The target is a nucleotidyltransferase family protein from Runella: MSDSSISSIFTSLNKHHVQFLVVGGMAVAFYGHSRLSTNIAGEITEKPDIDIWYNPNYENYYSLLNAVKDLGKDITFYLNEVNPDPKKSFFKFEFDNYTLDCLPRINAPLKFSESYIRREIFTGNELEIPFISREDLIADKKITGRPKDLSDIAHLL

The starting design is an 87-residue minibinder: RRLRDYKGVPIYDDDDRFAFLIVFGSDRADGGDDDDDRRYYLIVFYWDNDDDDDSSYRLLDEEEFDDLDDTMRTYYDYIRELYDLLQ

Here is the predicted structure of the unmutated complex.
Amino acid sequence: MSDSSISSIFTSLNKHHVQFLVVGGMAVAFYGHSRLSTNIAGEITEKPDIDIWYNPNYENYYSLLNAVKDLGKDITFYLNEVNPDPKKSFFKFEFDNYTLDCLPRINAPLKFSESYIRREIFTGNELEIPFISREDLIADKKITGRPKDLSDIAHLL
Amino acid sequence: RRLRDYKGVPIYDDDDRFAFLIVFGSDRADGGDDDDDRRYYLIVFYWDNDDDDDSSYRLLDEEEFDDLDDTMRTYYDYIRELYDLLQ
Repeated sequence: MSDSSISSIFTSLNKHHVQFLVVGGMAVAFYGHSRLSTNIAGEITEKPDIDIWYNPNYENYYSLLNAVKDLGKDITFYLNEVNPDPKKSFFKFEFDNYTLDCLPRINAPLKFSESYIRREIFTGNELEIPFISREDLIADKKITGRPKDLSDIAHLL
Repeated sequence: RRLRDYKGVPIYDDDDRFAFLIVFGSDRADGGDDDDDRRYYLIVFYWDNDDDDDSSYRLLDEEEFDDLDDTMRTYYDYIRELYDLLQ
């Protein structure tokens, strides 16, 4: 996957001041738990999934929409929606190099504001990428309970 | 059919059953280089919680529109249905 593609989404999220936490497999990778990347295989890499949990209030909902609009998405329907409920608004946006999933909640019974206080932050060249704490990530994966989630938990402990 | 860009909204949610509304707009797949009007799609998935596996859902409704206003009206009708169930 291209670093510039991943950088584009986080650059736009930062530009628009979107409050979010990276969750899911990318968060596991931030804790040093991705597979040995490279390749041995030389196979074409599959498109990565980027899962973000966003603060589901009106201001942040529209900040998120404006961030994806800058990335080329048509948000006309959502801008015409009267009285949307951000707490119930799930989004999926497919790009050439990645898929962005935007969730108003995770499976663990945690509030965004509380998890946001516990966040970790990856800082790289002009980017700040907040991601879910180790404890909250483990809690979420325990609720989901798939075999790969249990494997991730074992490596996070 | 794989959905690429969409918004999903739960429209029916109790402990035993829920339904999920998906809305998206798209250009026509078969012609896209024309001045064709944008088409809008509403898709309702249904999930019965008697099966705790998350592999069981089915398509309850799929509607296609040429007109944003018609799409919005139908979308709001589905949203209203959820409120009627929250007594």

The binder's first strand pairs with a target strand at target Phe90 and Lys92, while its helix lies against target Phe77, Asn80 and Glu81. Residues below are the binder's unless marked as the target's. All structures and binding effects, however plausible, are computed rather than measured.

The first design makes the replacement Met72Arg in the helix, where methionine rests against target Phe77, Asn80 and Glu81. With it in place, the target is predicted to be engaged about as well as by the starting design, which is retained. Arginine only grazes target Phe77 and Asn80, suggesting that close packing here is dispensable.

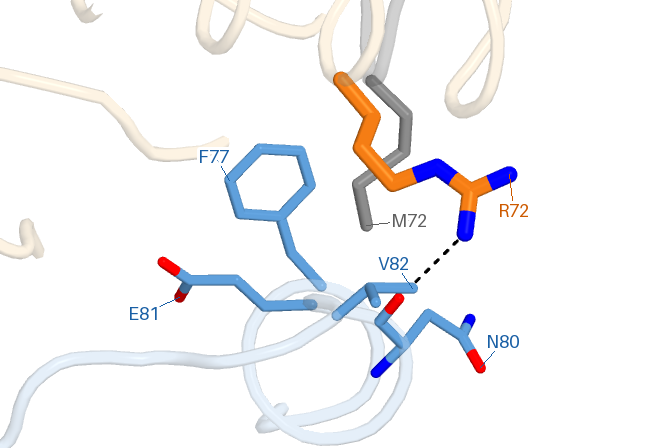
Met72Arg, with the old side chain gray, the new one orange, and target Phe77, Asn80 and Glu81 blue. Each close-up shows one of several predicted models, with close polar atoms joined by dashes; some don't hold up in repeat predictions, and the text doesn't count them.

Pro10Phe replaces a first-strand proline that touches target Lys88 and Phe90. The modelled complex appears more stable than the starting one, and the replacement is kept. Phenylalanine contacts target Phe90, Asp149 and Leu150 and forms a backbone hydrogen bond with target Lys88. Both its aromatic ring and its backbone NH, which proline lacks, may contribute.

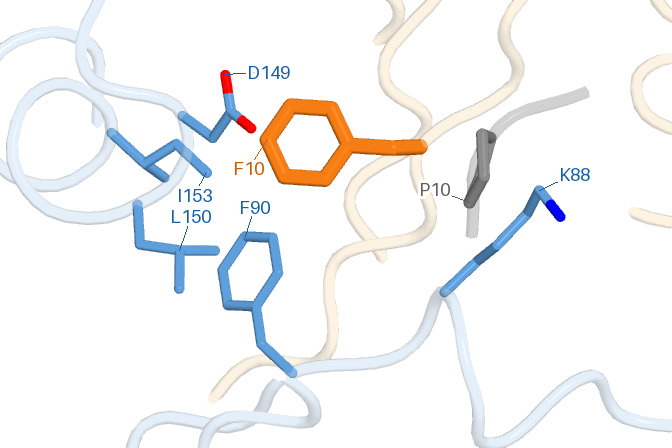
Pro10Phe beside target Lys88, Phe90 and Leu150.

Arg4Lys alters a loop residue that meets target Glu94 through packing and a backbone hydrogen bond. Predicted binding remains comparable to that of the best design so far, so arginine stays. Lysine makes the same contacts, presumably because it too is long and positive.

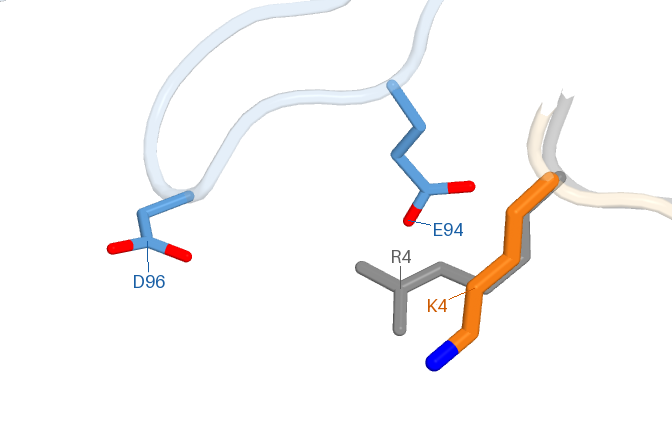
Arg4Lys near target Glu94 and Asp96.

Arg4Phe changes the same residue, together with Tyr75Arg in the helix, where tyrosine lies against target Phe77 and hydrogen-bonds to target Glu81. The pair seems to hurt predicted binding greatly and is dropped. No reliable binding arrangement emerges, so the two effects cannot be separated.

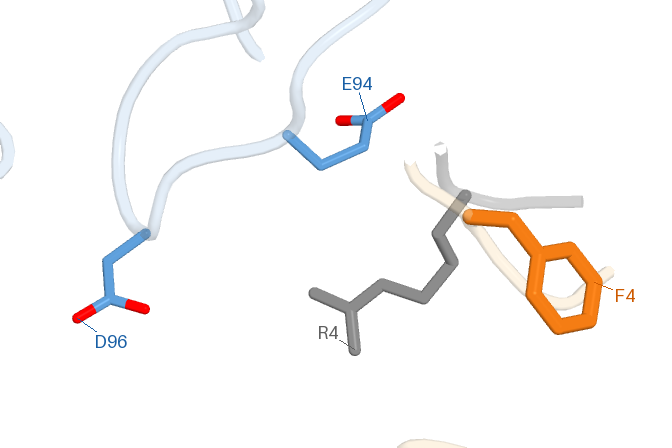
Arg4Phe near target Glu94 and Asp96.

The next design combines Gly8Val, Phe10Asp and Tyr57Lys. Gly8 pairs with the backbone of target Phe90, Phe10 covers target Phe90 and Leu150, and loop residue Tyr57 touches target Leu156. The variant is predicted to be a far worse binder than the best design so far. The binder shifts, and Asp10 forms a salt bridge with target Lys88 but loses the ring's packing and the backbone bond. That loss is a plausible cause, since Val8 and Lys57 keep their predecessors' contacts, but it is not isolated.

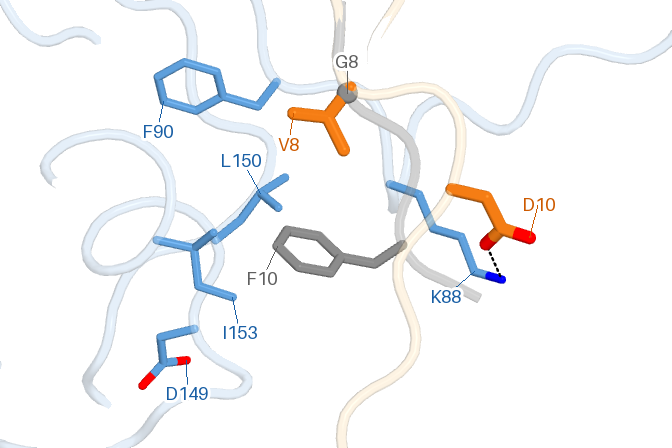
Gly8Val and Phe10Asp beside target Lys88, Phe90 and Leu150.

Tyr12Asp removes a first-strand tyrosine hydrogen-bonded to target Arg105 and Asp149, while Ser26Pro changes a second-strand residue with no lasting contact. With both in place, the target is expected to be engaged better, and both are carried forward. Asp12 forms salt bridges with target Lys88 and Lys148, and Pro26 touches target Asp74. A carboxylate probably suits these lysines, although either replacement could be responsible.

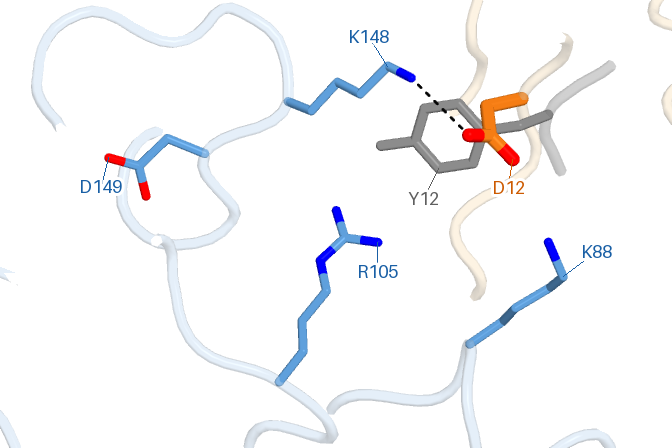
Tyr12Asp among target Lys88, Arg105, Lys148 and Asp149.

Tyr75Glu replaces the helix tyrosine that contacts target Phe77 and Glu81. The computed complex appears far less stable than the best design so far, and the binder cannot be placed with confidence. Glutamate probably forfeits aromatic packing while bringing a like charge toward target Glu81.

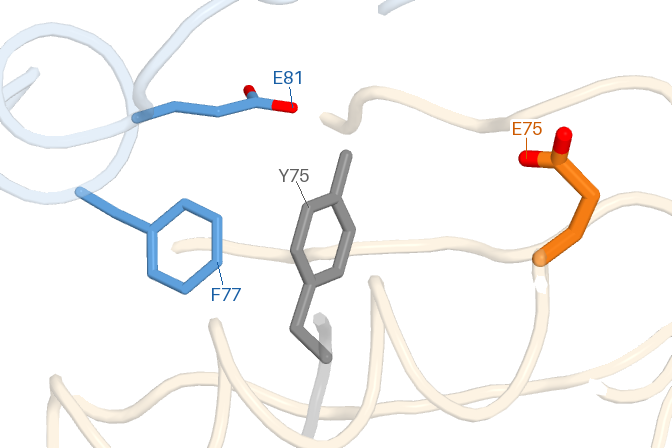
Tyr75Glu overlaid on the earlier pose, beside target Phe77 and Glu81.

Asp5Met changes a first-strand residue that forms a salt bridge with target Lys73, touches target Phe93 and hydrogen-bonds to the backbone of target Glu94. Predicted binding deteriorates sharply, so aspartate stays. The model finds no dependable pose, perhaps because methionine cannot reproduce those polar interactions.

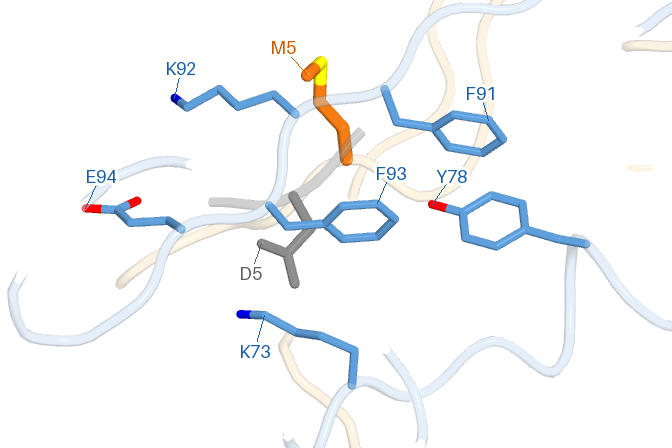
Asp5Met overlaid on the earlier pose, near target Lys73, Phe93 and Glu94.

Gly25Tyr, Pro26Lys and Phe45Tyr come together. In the second strand, Gly25 brushes target Tyr78 and Pro26 touches target Asp74; in the third, Phe45 meets target Leu156 and Leu157. The combination seems to help predicted binding and is kept. Tyr25 takes over the contact with target Asp74, Lys26 has no steady partner, and Tyr45 retains target Leu157. Arg4 and Lys7 also regain backbone hydrogen bonds, so the benefit may be partly indirect, and no single replacement can be credited.

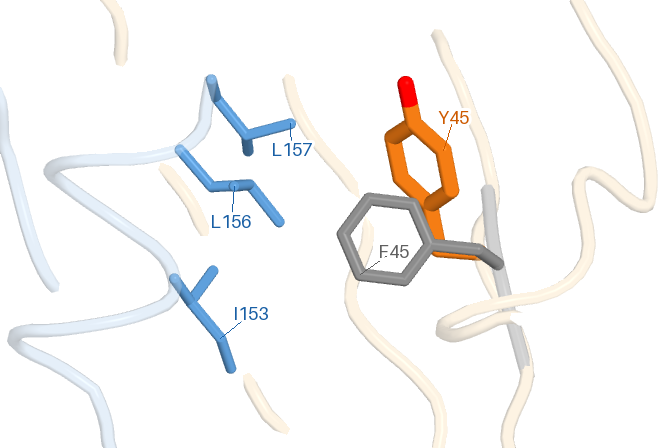
Phe45Tyr beside target Ile153, Leu156 and Leu157.

Leu68Met alters a helix residue resting on target Phe77. The variant is predicted to be about as good a binder as the best design so far, and leucine stays. Methionine also reaches target Thr76 and Asn80, but touching these polar residues apparently adds little.

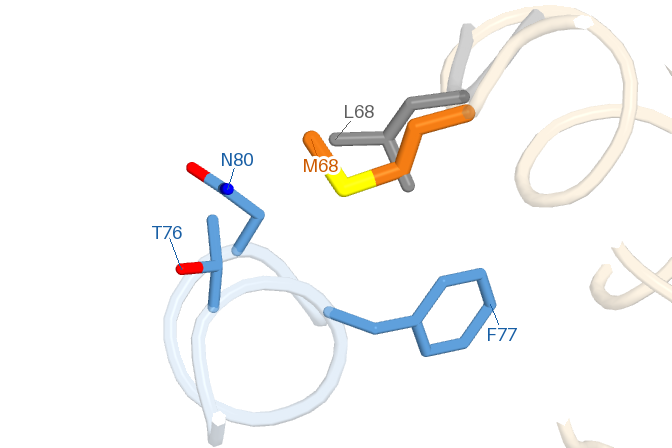
Leu68Met beside target Thr76, Phe77 and Asn80.

Arg4Asn, Asp35Pro and Tyr45Phe follow. Arg4 now has a salt bridge with target Glu94, loop residue Asp35 has no regular contact, and Tyr45 touches target Leu157. With these replacements, the modelled target is engaged far less well, and none is kept. Asn4 only skims target Lys92 and Glu94, and Asp12 loses its bridge to target Lys148. Pro35 still has no partner and Phe45 keeps target Leu157, making the lost arginine a reasonable suspect.

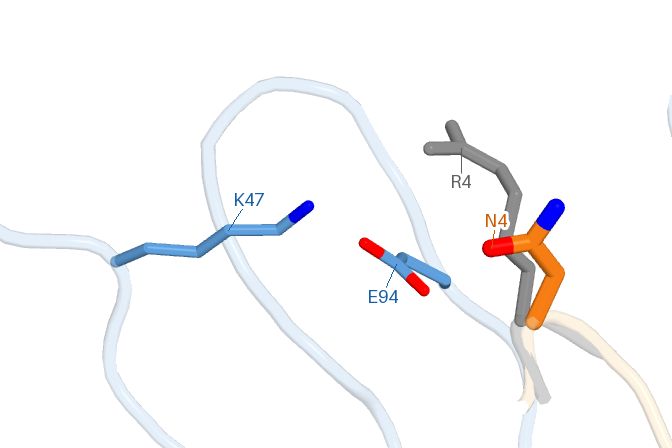
Arg4Asn near target Lys47 and Glu94.

Val9Thr changes a first-strand residue in faint contact with target Lys88 and Phe90, and Tyr46Arg a third-strand residue without a stable target partner. The predicted complex appears far less stable than the best design so far. Neither new residue makes firm contact, while Lys7 trades hydrogen bonds to target Tyr61 and Tyr78 for one to target Ser89. Contacts at the replaced positions do not explain so large a loss.

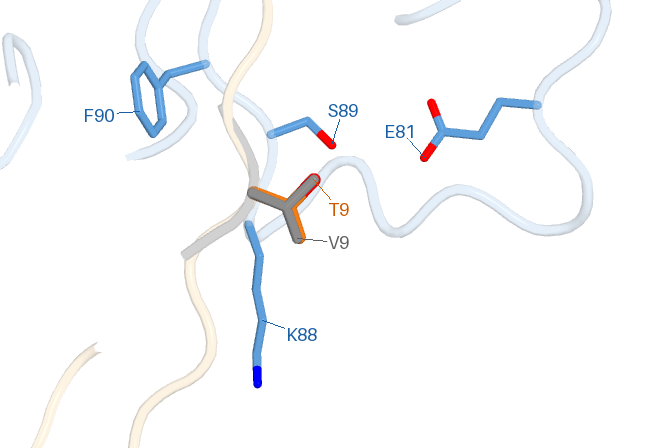
Val9Thr near target Glu81, Lys88, Ser89 and Phe90.

Lys7Leu is paired with Phe20Tyr. First-strand Lys7 hydrogen-bonds to target Tyr61, lies along target Tyr78 and Phe91, and forms a salt bridge with target Glu81; second-strand Phe20 sits against target Phe90, Ile153 and Leu157. Computed binding deteriorates greatly, and the pair is discarded. No trustworthy pose results. Leucine cannot make lysine's polar side-chain contacts, and tyrosine adds a hydroxyl to a hydrophobic patch, so either could be at fault.

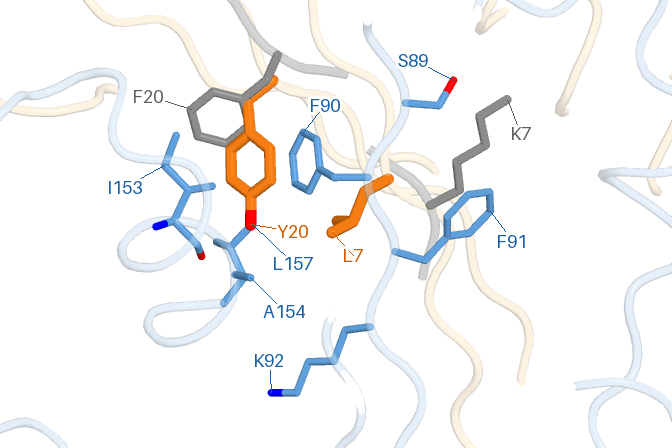
Lys7Leu and Phe20Tyr overlaid on the earlier pose, near target Phe90, Phe91, Ile153 and Leu157.

Asp5Lys, Lys7Gln and Phe10His alter the first strand's partners for target Lys73, Glu81 and Phe90, respectively. The set seems to hurt predicted binding severely and is not kept. The binder's placement becomes uncertain. Repulsion from target Lys73, lost salt bridges and a more polar ring could all contribute.

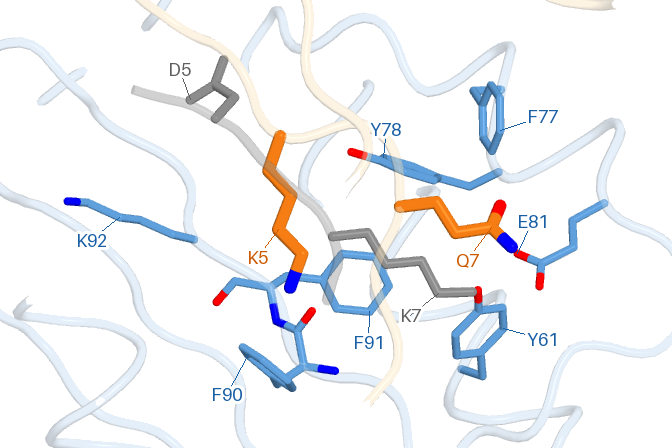
Lys7Gln and Asp5Lys overlaid on the earlier pose, near target Tyr61, Tyr78, Glu81 and Phe91.

Arg4Asn returns with Lys26Pro, replacing the partner of target Glu94 and a residue without steady contact. The variant is predicted to be a far worse binder than the best design so far. Asn4 touches target Glu94 without the salt bridge or backbone bond, Pro26 finds no lasting partner, and Asp12 again loses its bridge to target Lys148. Both asparagine designs suggest that positive charge matters at position 4, though neither isolates it.

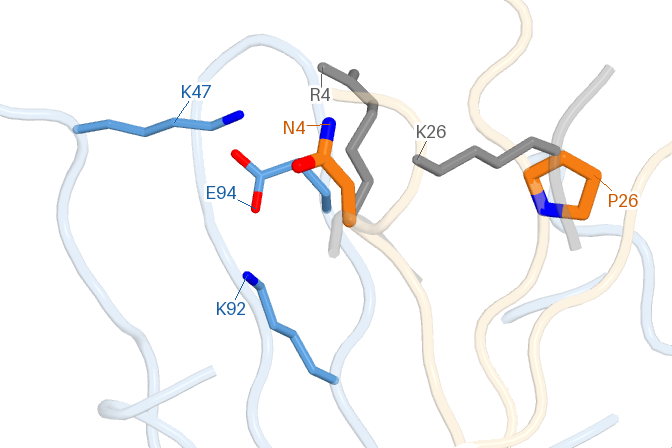
Arg4Asn and Lys26Pro, with target Lys47, Lys92 and Glu94.

The best design overall carries Pro10Phe, Tyr12Asp, Gly25Tyr, Ser26Lys and Phe45Tyr, and is predicted to bind far better than the starting design: RRLRDYKGVFIDDDDDRFAFLIVFYKDRADGGDDDDDRRYYLIVYYWDNDDDDDSSYRLLDEEEFDDLDDTMRTYYDYIRELYDLLQ

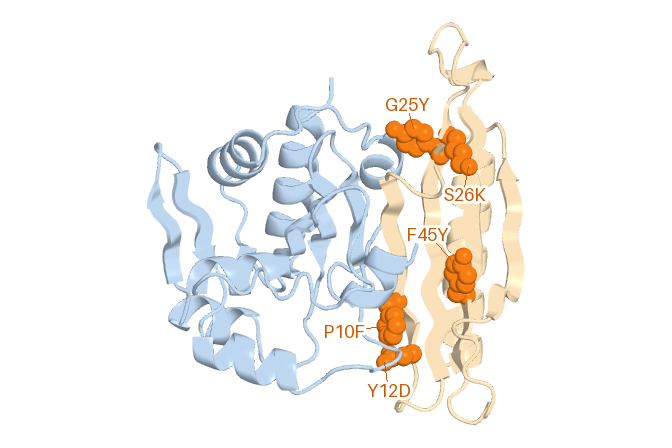
The final complex, with the target pale blue, the binder pale orange, and side chains that differ from the start as orange spheres.

The predictions favor a binder strand paired with target residues 88 to 94 and carrying complementary charges: arginine or lysine at position 4 for target Glu94, aspartate at 5 for target Lys73, lysine at 7 for target Glu81, and aspartate at 12 for target Lys148. They also favor aromatic rings, with Phe10 and Phe20 on the hydrophobic surface around target Phe90 and Ile153, and Tyr75 against target Phe77. Single replacements support the choices at 5, 10 and 75, whereas the others, including Tyr25 and Tyr45, rest mainly on combined changes.

Methionine at 68 and arginine at 72 are tolerated without predicted gain. The changes to avoid, according to the models, are removing or reversing the charges at 4, 5 and 7, and putting charged side chains in place of the rings at 10 and 75.